Shaping an antibody Fv against a molybdate transport regulator

This site asks a binder to cover aromatic side chains while accommodating the charges around them. It is a largely helical face of a molybdate transport system regulatory protein from Bacteroidota, where tyrosine and tryptophan sit among lysines, an arginine and acidic residues. Burying a ring is usually favorable, but burying a charge without a partner is costly.

Target sequence, possibly a single domain: MKKSTVKLKSKLWIEINGIKCFGPGPCTLLELIEETGSISQAAKKMNMSYKKAWEIVSRLNDVTGHQFVLSNTGGEHGGGSHISDKAKEMIRNYQHLQERLQGFLEREEGFIDI

Starting Fv: VH: QVQLQESGPGLVKPSETLSLTCTVSGGSISRKVLLWGWIRQPPGKGLEWIGSILHDRFAEYNPSLKSRVTISVDTSKNQFSLKMNSMTAADTAVYYCARQSLRYDREGRIAPSFTLDYWGQGTLVTVSS VL: QSALTQPPSVSGAPGQRVAISCTGSSATIGEENPVHWYQQLPRTAPKLLIYGNNQRPSGVPDRFSGSQSGTSASLVITGLQPEDEADYFCQSDDDSLIADVFGTGTKVTVL

Modelled complex:
Amino acid sequence: MKKSTVKLKSKLWIEINGIKCFGPGPCTLLELIEETGSISQAAKKMNMSYKKAWEIVSRLNDVTGHQFVLSNTGGEHGGGSHISDKAKEMIRNYQHLQERLQGFLEREEGFIDI
Amino acid sequence: QVQLQESGPGLVKPSETLSLTCTVSGGSISRKVLLWGWIRQPPGKGLEWIGSILHDRFAEYNPSLKSRVTISVDTSKNQFSLKMNSMTAADTAVYYCARQSLRYDREGRIAPSFTLDYWGQGTLVTVSS
Amino acid sequence: QSALTQPPSVSGAPGQRVAISCTGSSATIGEENPVHWYQQLPRTAPKLLIYGNNQRPSGVPDRFSGSQSGTSASLVITGLQPEDEADYFCQSDDDSLIADVFGTGTKVTVL
């Protein structure tokens, strides 16, 4: 006799002053910018346009008042980009919260008995 | 003030390659956070984005055209260019070059987004035997 | 088929209100995909009219307004003027195609 398997799913995002600015997409984008050194390459890896990647970064900067992506030495002609310490902190905090949320949801899956 | 001007042939034979150049004046093509795009409009029809390029030669293309389109940039001449292979009558259109720049909602209620804020005058390209 | 659909035409008398819809999908219109509008006067290049769903660039009259709800957007012209007779195009990013997309276009006729 087959039994139903219940999985609880969630979406976690961060709003600052009522403005949605951080979640799984922005988190992955920042990690890939650090890994590749390039916003365009990070966007490509995510199947995301360059414009969308810059819009995400720009909204984070505006809402928080911090720069999340910085230019490497060489600037727009040679270097590339990396993420700031504020960005690394946000990634760490978001991932920590996501892990705790997932753990809570897994403990509560028996609540939905079908 | 930024101005864009298309140049190139007005007539192309079927199966041949279209080559257009956009000359930018009143601003530098090398600025970060700017994209340089090509858009076309068949006579009496709507607008179709062809592709866009950054100053560092990273380009994005309309998937329906990607196999036959190349966009390039020449920062020393402050120009960017379009090549489109295997032209057919369906490619007859006015071709525009344009700048895309990031614009903000001052109140922060929506994501900032790129818009096509400066356009060239357009150049008609006819594909005819 | 187009990712953004507009009515082919709308008309109104001077002084009236007209509205132009732009219908998309979750990949083209939503919280993460603001809609922009372009006005194309006869035999001219398009010109940015509305950006970010509802923002007007400098020089655009306040009789032009935009809105977005769900997967649709709307451009409204109040106090319709003869010089508003033009083609109007919505535009956004299509996340599924990873491409800029324009709406099918709407001709506004002033009667």

Every structure and binding effect here was computed, with outcomes reflecting a model's judgment of the interface rather than a measurement. Numbering runs sequentially along each chain. Binder residues are marked VH or VL, and the rest are the target's. Each variant was made from, and compared with, the best design so far, called the template.

The first variant combined VH E60→D, Y104→F and P112→A and was predicted to impair binding. The shorter acid in CDR-H2 kept its contact with S49 and its hydrogen bond to the Y50 backbone. In CDR-H3, phenylalanine still touched D62 but lacked the hydroxyl that had bonded to S58, and alanine gave up proline's packing on S58. The pose also shifted, so loosening around S58 was only one possible cause.

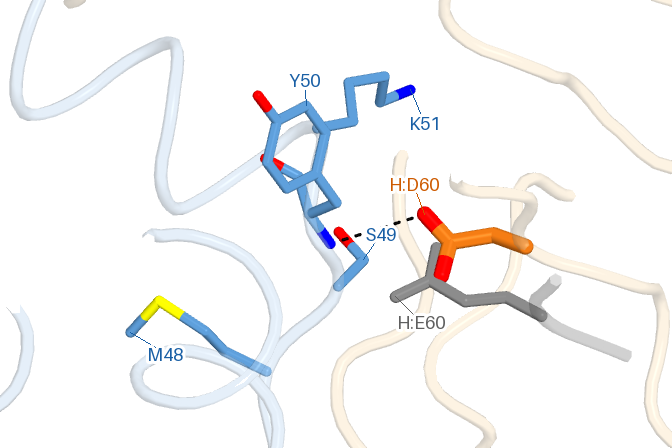
VH E60→D beside S49 and Y50, with the old side chain gray, the new one orange and target residues blue. The close-ups each come from a single predicted structure, whose polar contacts are dashed; some don't hold up in repeat predictions, and the text doesn't count them.

VH R31→K with A111→L was expected to hurt. The arginine in CDR-H1 had only grazed E76, and the alanine in CDR-H3 had no steady contact. The variant could not be placed reliably, and the old contacts did not explain why.

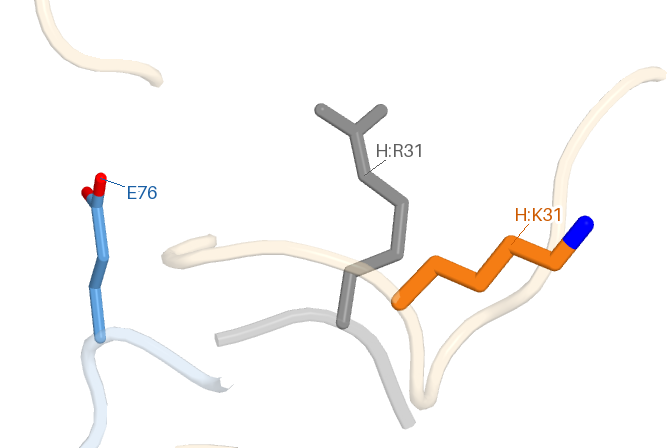
VH R31→K near E76.

VL P34→Y was predicted to improve binding and became the template. Neither residue at this CDR-L1 position touched the target steadily, yet VL E32 gained a salt bridge to K20, VH A111 reached R59 and VH P112 reached D62. Replacing proline may have let the neighboring loops settle differently.

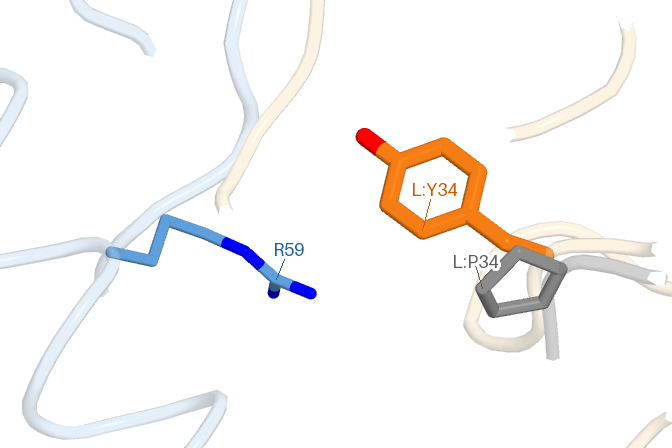
VL P34→Y, shown with R59.

Next came VH F58→K, in CDR-H2, which was expected to hurt. Lysine lay against S40 as the ring had, but VH L35 lost its packing on Y50. A flexible chain may have supported this patch less well than a flat ring.

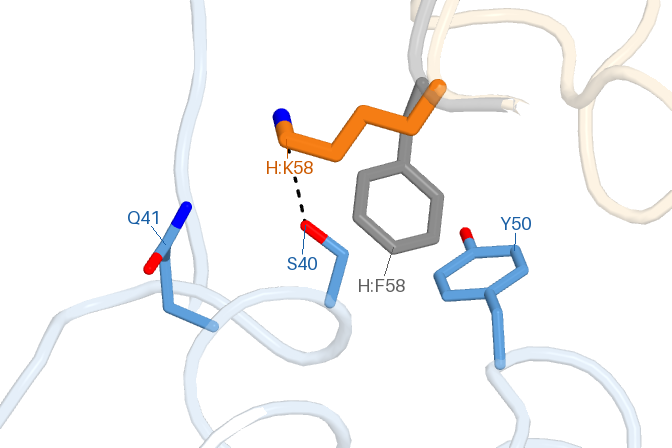
VH F58→K near S40, Q41 and Y50.

Pairing VH L35→W with F58→I was predicted to impair binding. Tryptophan in CDR-H1 added W54 to the leucine's partners, Y50 and K51, while isoleucine touched Y50 instead of S40. The pose moved, taking VH V33 off W54 and VH L54 off Y50 as other contacts formed. The larger ring may have displaced the existing fit.

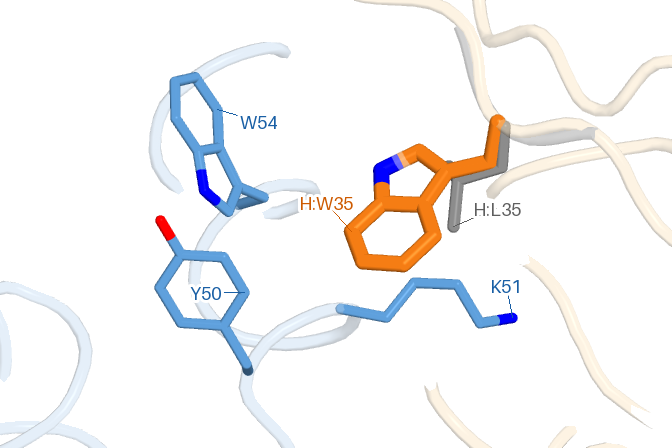
VH L35→W near Y50, K51 and W54, with the old binder laid onto the new pose.

VH H55→F with Q100→H was expected to help, and both were carried forward. Each ring replaced a glancing contact with real packing, phenylalanine in CDR-H2 on H77 and histidine in CDR-H3 on K51. VH K32 also gained a hydrogen bond to the G80 backbone, and VL I98 reached M48. Better filling of space was plausible, though neither mutation was tested alone.

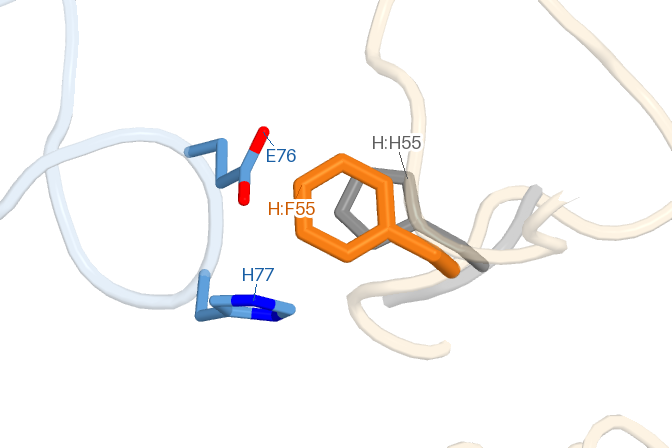
VH H55→F near E76 and H77.

For VH E60→Y, the prediction was impaired binding. Glutamate had rested on S49 and hydrogen-bonded to the Y50 backbone, whereas tyrosine merely brushed K51, and VL I98 lost M48. A carboxylate is a good acceptor for an exposed backbone NH, a role the bulky phenol apparently could not take over.

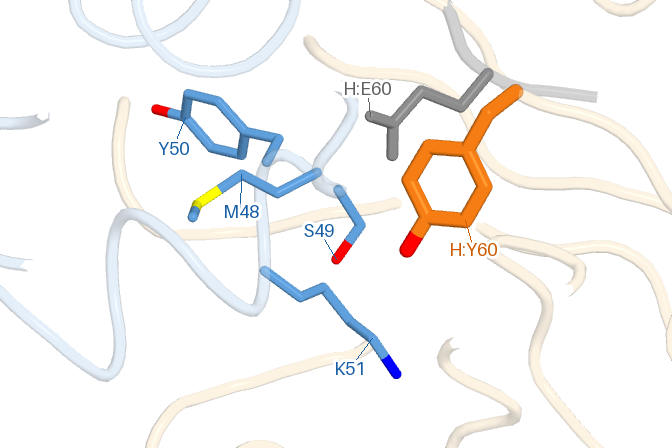
VH E60→Y beside M48, S49, Y50 and K51.

VL D95→Y and D100→K, both in CDR-L3, were expected to hurt badly. By then VL D95 hardly reached K52, but VL D100 formed a salt bridge with K51. The variant had no dependable pose. Putting a positive charge where K51 had found an acid was the likeliest problem, although the tyrosine could have contributed.

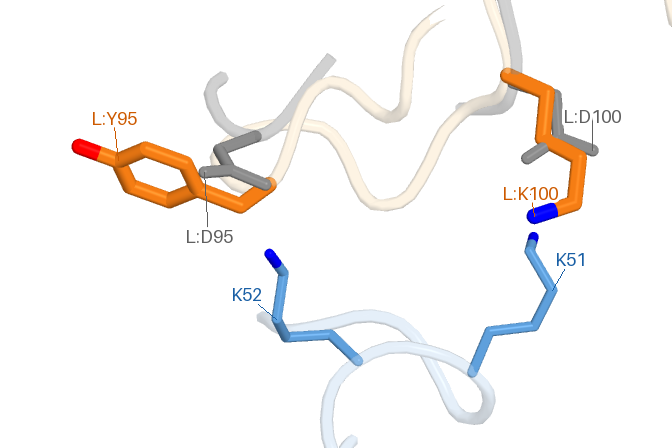
VL D95→Y and D100→K near K51 and K52, with the variant laid onto the earlier pose.

The combination of VH F55→N, VH P112→R and VL I98→N was predicted to impair binding. The VL asparagine hydrogen-bonded to N47 but left S49, and arginine exchanged proline's packing on S58, R59 and D62 for a backbone hydrogen bond to R59. The VH asparagine lost H77, while VH K32 lost its bonds to Y50, S71 and G80. The new contacts seemingly did not repay those losses.

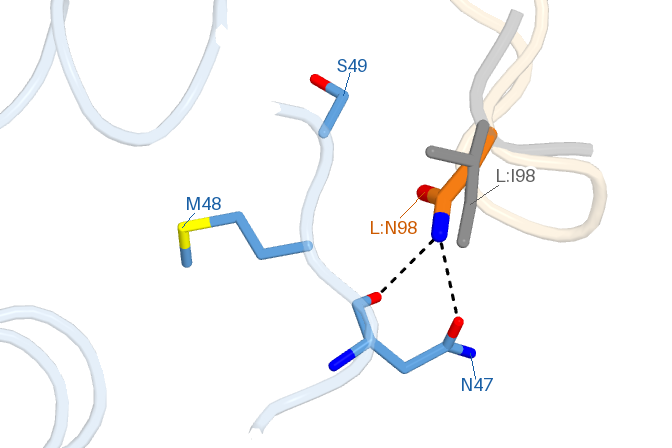
VL I98→N beside N47, M48 and S49.

A large impairment was predicted for VH E60→M, L102→H and F114→Q. Methionine removed the carboxylate at the Y50 backbone, and glutamine removed the CDR-H3 ring that lay across K51, W54 and E55. The leucine had only skimmed E55 and S58. With no trustworthy pose, the damage could not be apportioned.

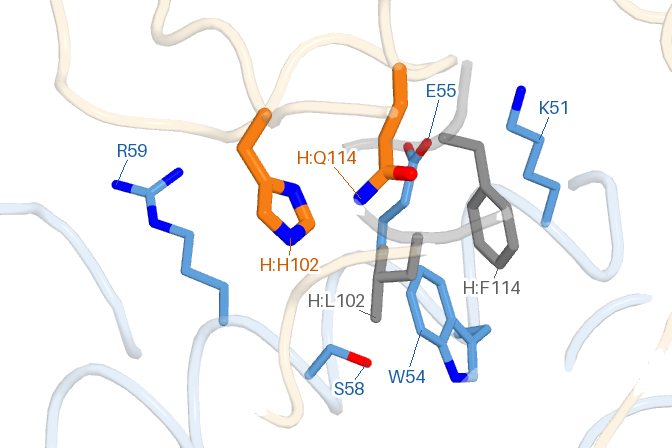
VH F114→Q and L102→H near K51, W54, E55, S58 and R59.

VH S30→N, Y104→R and F114→Q were expected to hurt severely. The serine had been marginal, near E76 and H77, and the tyrosine had rested on D62. Again no reliable pose emerged. Sharing VH F114→Q with the previous variant made loss of that ring a suspect, without isolating it.

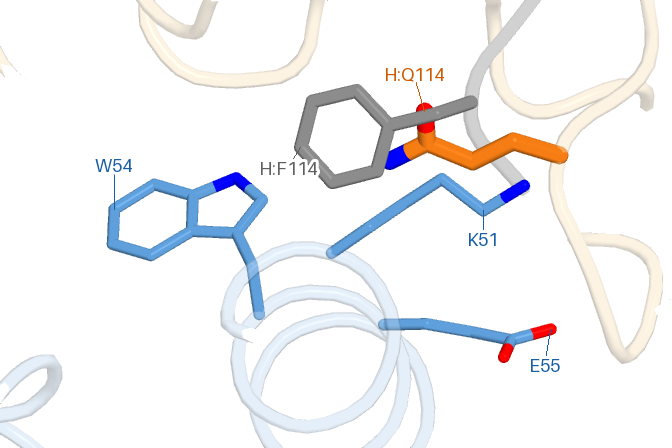
VH F114→Q near K51, W54 and E55.

VH V33→N, VH F114→Y and VL D93→E together were predicted to improve binding and entered the template. Asparagine kept valine's contact with W54, and tyrosine kept phenylalanine's packing and backbone hydrogen bond to E55. The aspartate in CDR-L3 had paired with K51 but sat close to the like-charged E55, whereas the longer glutamate hydrogen-bonded to S49 instead. Relief of that repulsion may have mattered, as may new packing of VH F58 on Y50.

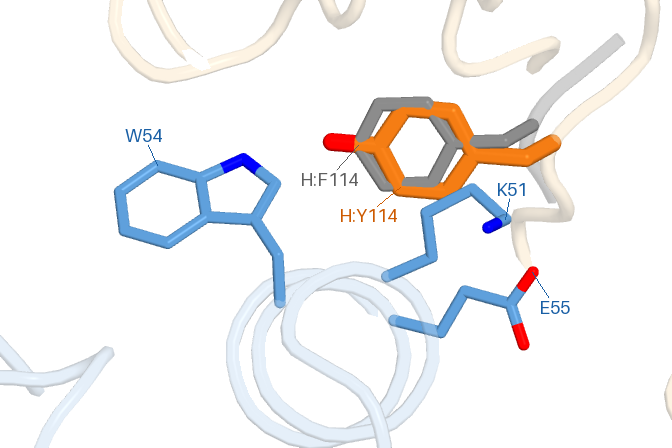
VH F114→Y against K51, W54 and E55.

VH F58→Y with P112→V was expected to help, and the template took both. Tyrosine preserved the packing on S40 and Y50. Valine traded proline's packing for a backbone hydrogen bond to R59, and CDR-H3 rearranged its contacts: VH I110 gained D62 and V63, VH A111 moved from R59 to S58, and VH Y104 left D62. Arginine had made the same backbone bond in a variant that fared worse, so that bond alone did not ensure a gain.

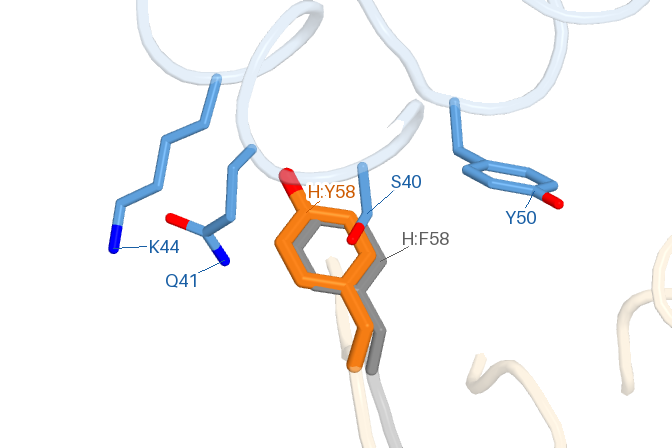
VH F58→Y near S40, Q41, K44 and Y50.

VH K32→D was predicted to leave binding about the same and was not kept. Aspartate lost the hydrogen bond to S71 but preserved the backbone bond to Y50 and the contact with W54. This CDR-H1 position seemed to depend more on placement than on charge.

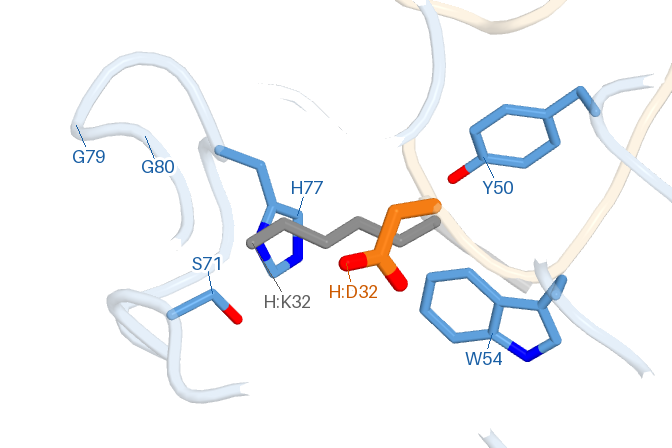
VH K32→D among Y50, W54, S71, H77, G79 and G80.

VH N33→L, VH S113→H and VL I98→H were predicted to impair binding sharply. Leucine stayed on W54, and the VL histidine hydrogen-bonded to N47 while leaving S49. In CDR-H3, histidine lost serine's hydrogen bond to E55, and VH A111 and V112 lost their backbone bonds to R59. A bulky ring in place of serine may have pried the loop off the helix.

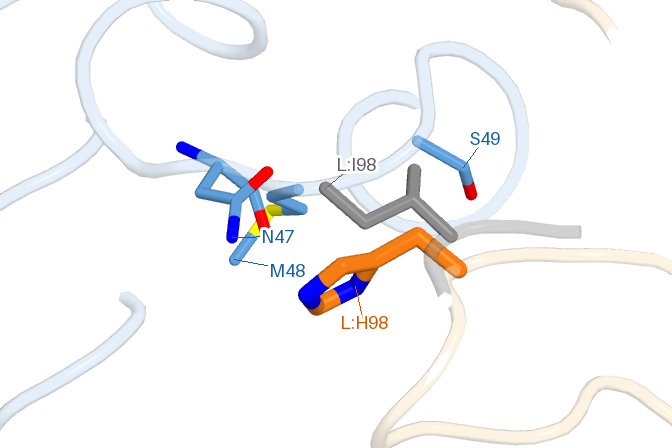
VL I98→H beside N47, M48 and S49.

VH N33→Y with Y58→R was expected to make little difference, so the template stayed. The new tyrosine still packed on W54. Arginine left Y50 but kept S40, reached Q41 and hydrogen-bonded to S38. VH F55 picked up Y50 while VH K32 lost Y50 and W54, so gains and losses may have canceled. Unlike the earlier lysine, this basic residue was tolerated, though in a different background.

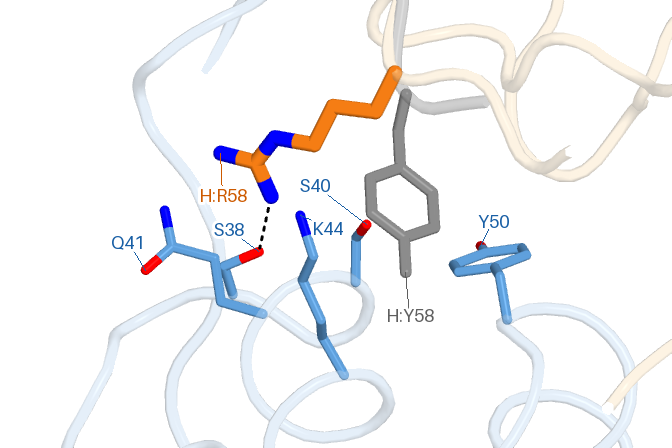
VH Y58→R near S38, S40, Q41, K44 and Y50.

Reverting with VH Y114→F had essentially no predicted effect on binding, and tyrosine was retained. Both rings made the same contacts with K51, W54 and E55. The hydroxyl therefore looked dispensable, suggesting that the earlier gain owed more to VH V33→N, VL D93→E or both.

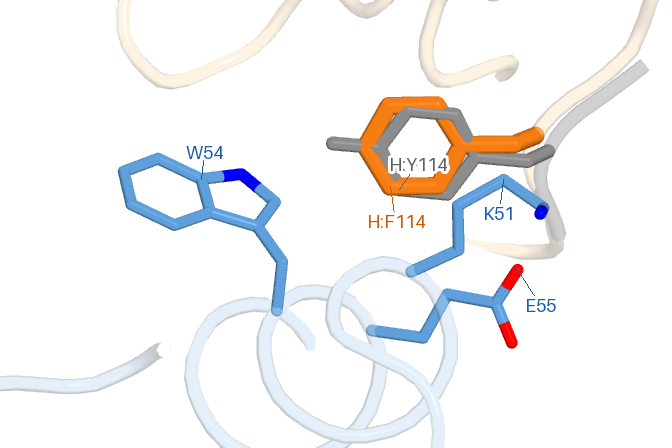
VH Y114→F against K51, W54 and E55.

The best design carried VH V33→N, H55→F, F58→Y, Q100→H, P112→V and F114→Y, plus VL P34→Y and D93→E. It had a confidently modelled interface and was predicted to bind far better than the starting Fv.

Final Fv: VH: QVQLQESGPGLVKPSETLSLTCTVSGGSISRKNLLWGWIRQPPGKGLEWIGSILFDRYAEYNPSLKSRVTISVDTSKNQFSLKMNSMTAADTAVYYCARHSLRYDREGRIAVSYTLDYWGQGTLVTVSS VL: QSALTQPPSVSGAPGQRVAISCTGSSATIGEENYVHWYQQLPRTAPKLLIYGNNQRPSGVPDRFSGSQSGTSASLVITGLQPEDEADYFCQSEDDSLIADVFGTGTKVTVL

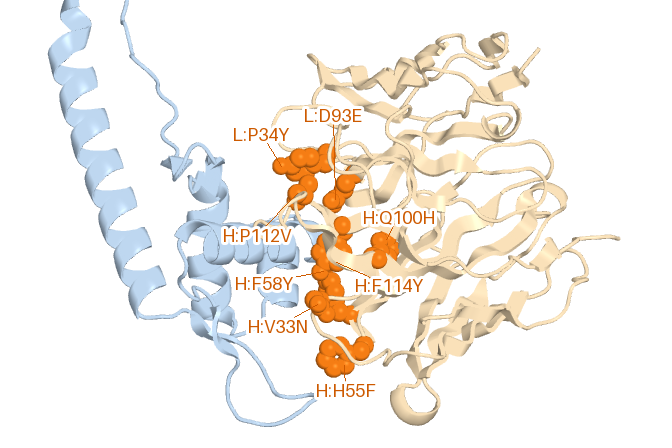
The final complex, with the target pale blue, the binder pale orange and side chains that differ from the start as orange spheres.

For this target, the predictions favor covering the helix that bears Y50, K51, W54 and E55. That means phenylalanine or tyrosine at VH 114, a ring at VH 58 against S40 and Y50, and leucines at VH 35 and 54 on Y50. Acids suit VH 60 at the Y50 backbone, VL 100 at K51 and VL 32 at K20, while the favored design has glutamate at VL 93 reaching S49 and histidine at VH 100 on K51. Further along the helix, it uses a small serine at VH 113 for E55, the backbone of VH 111 and 112 for R59, and isoleucine at VH 110 against I19, D62 and V63. VH 32 and 33 appear more permissive.

The predictions argue against tyrosine at VH 60 and lysine at VH 58, each tested alone. On weaker evidence from combined mutations, they also discourage a positive charge at VL 100, loss of the ring at VH 114, extra bulk at VH 35 or 113, and polar replacements for VL I98.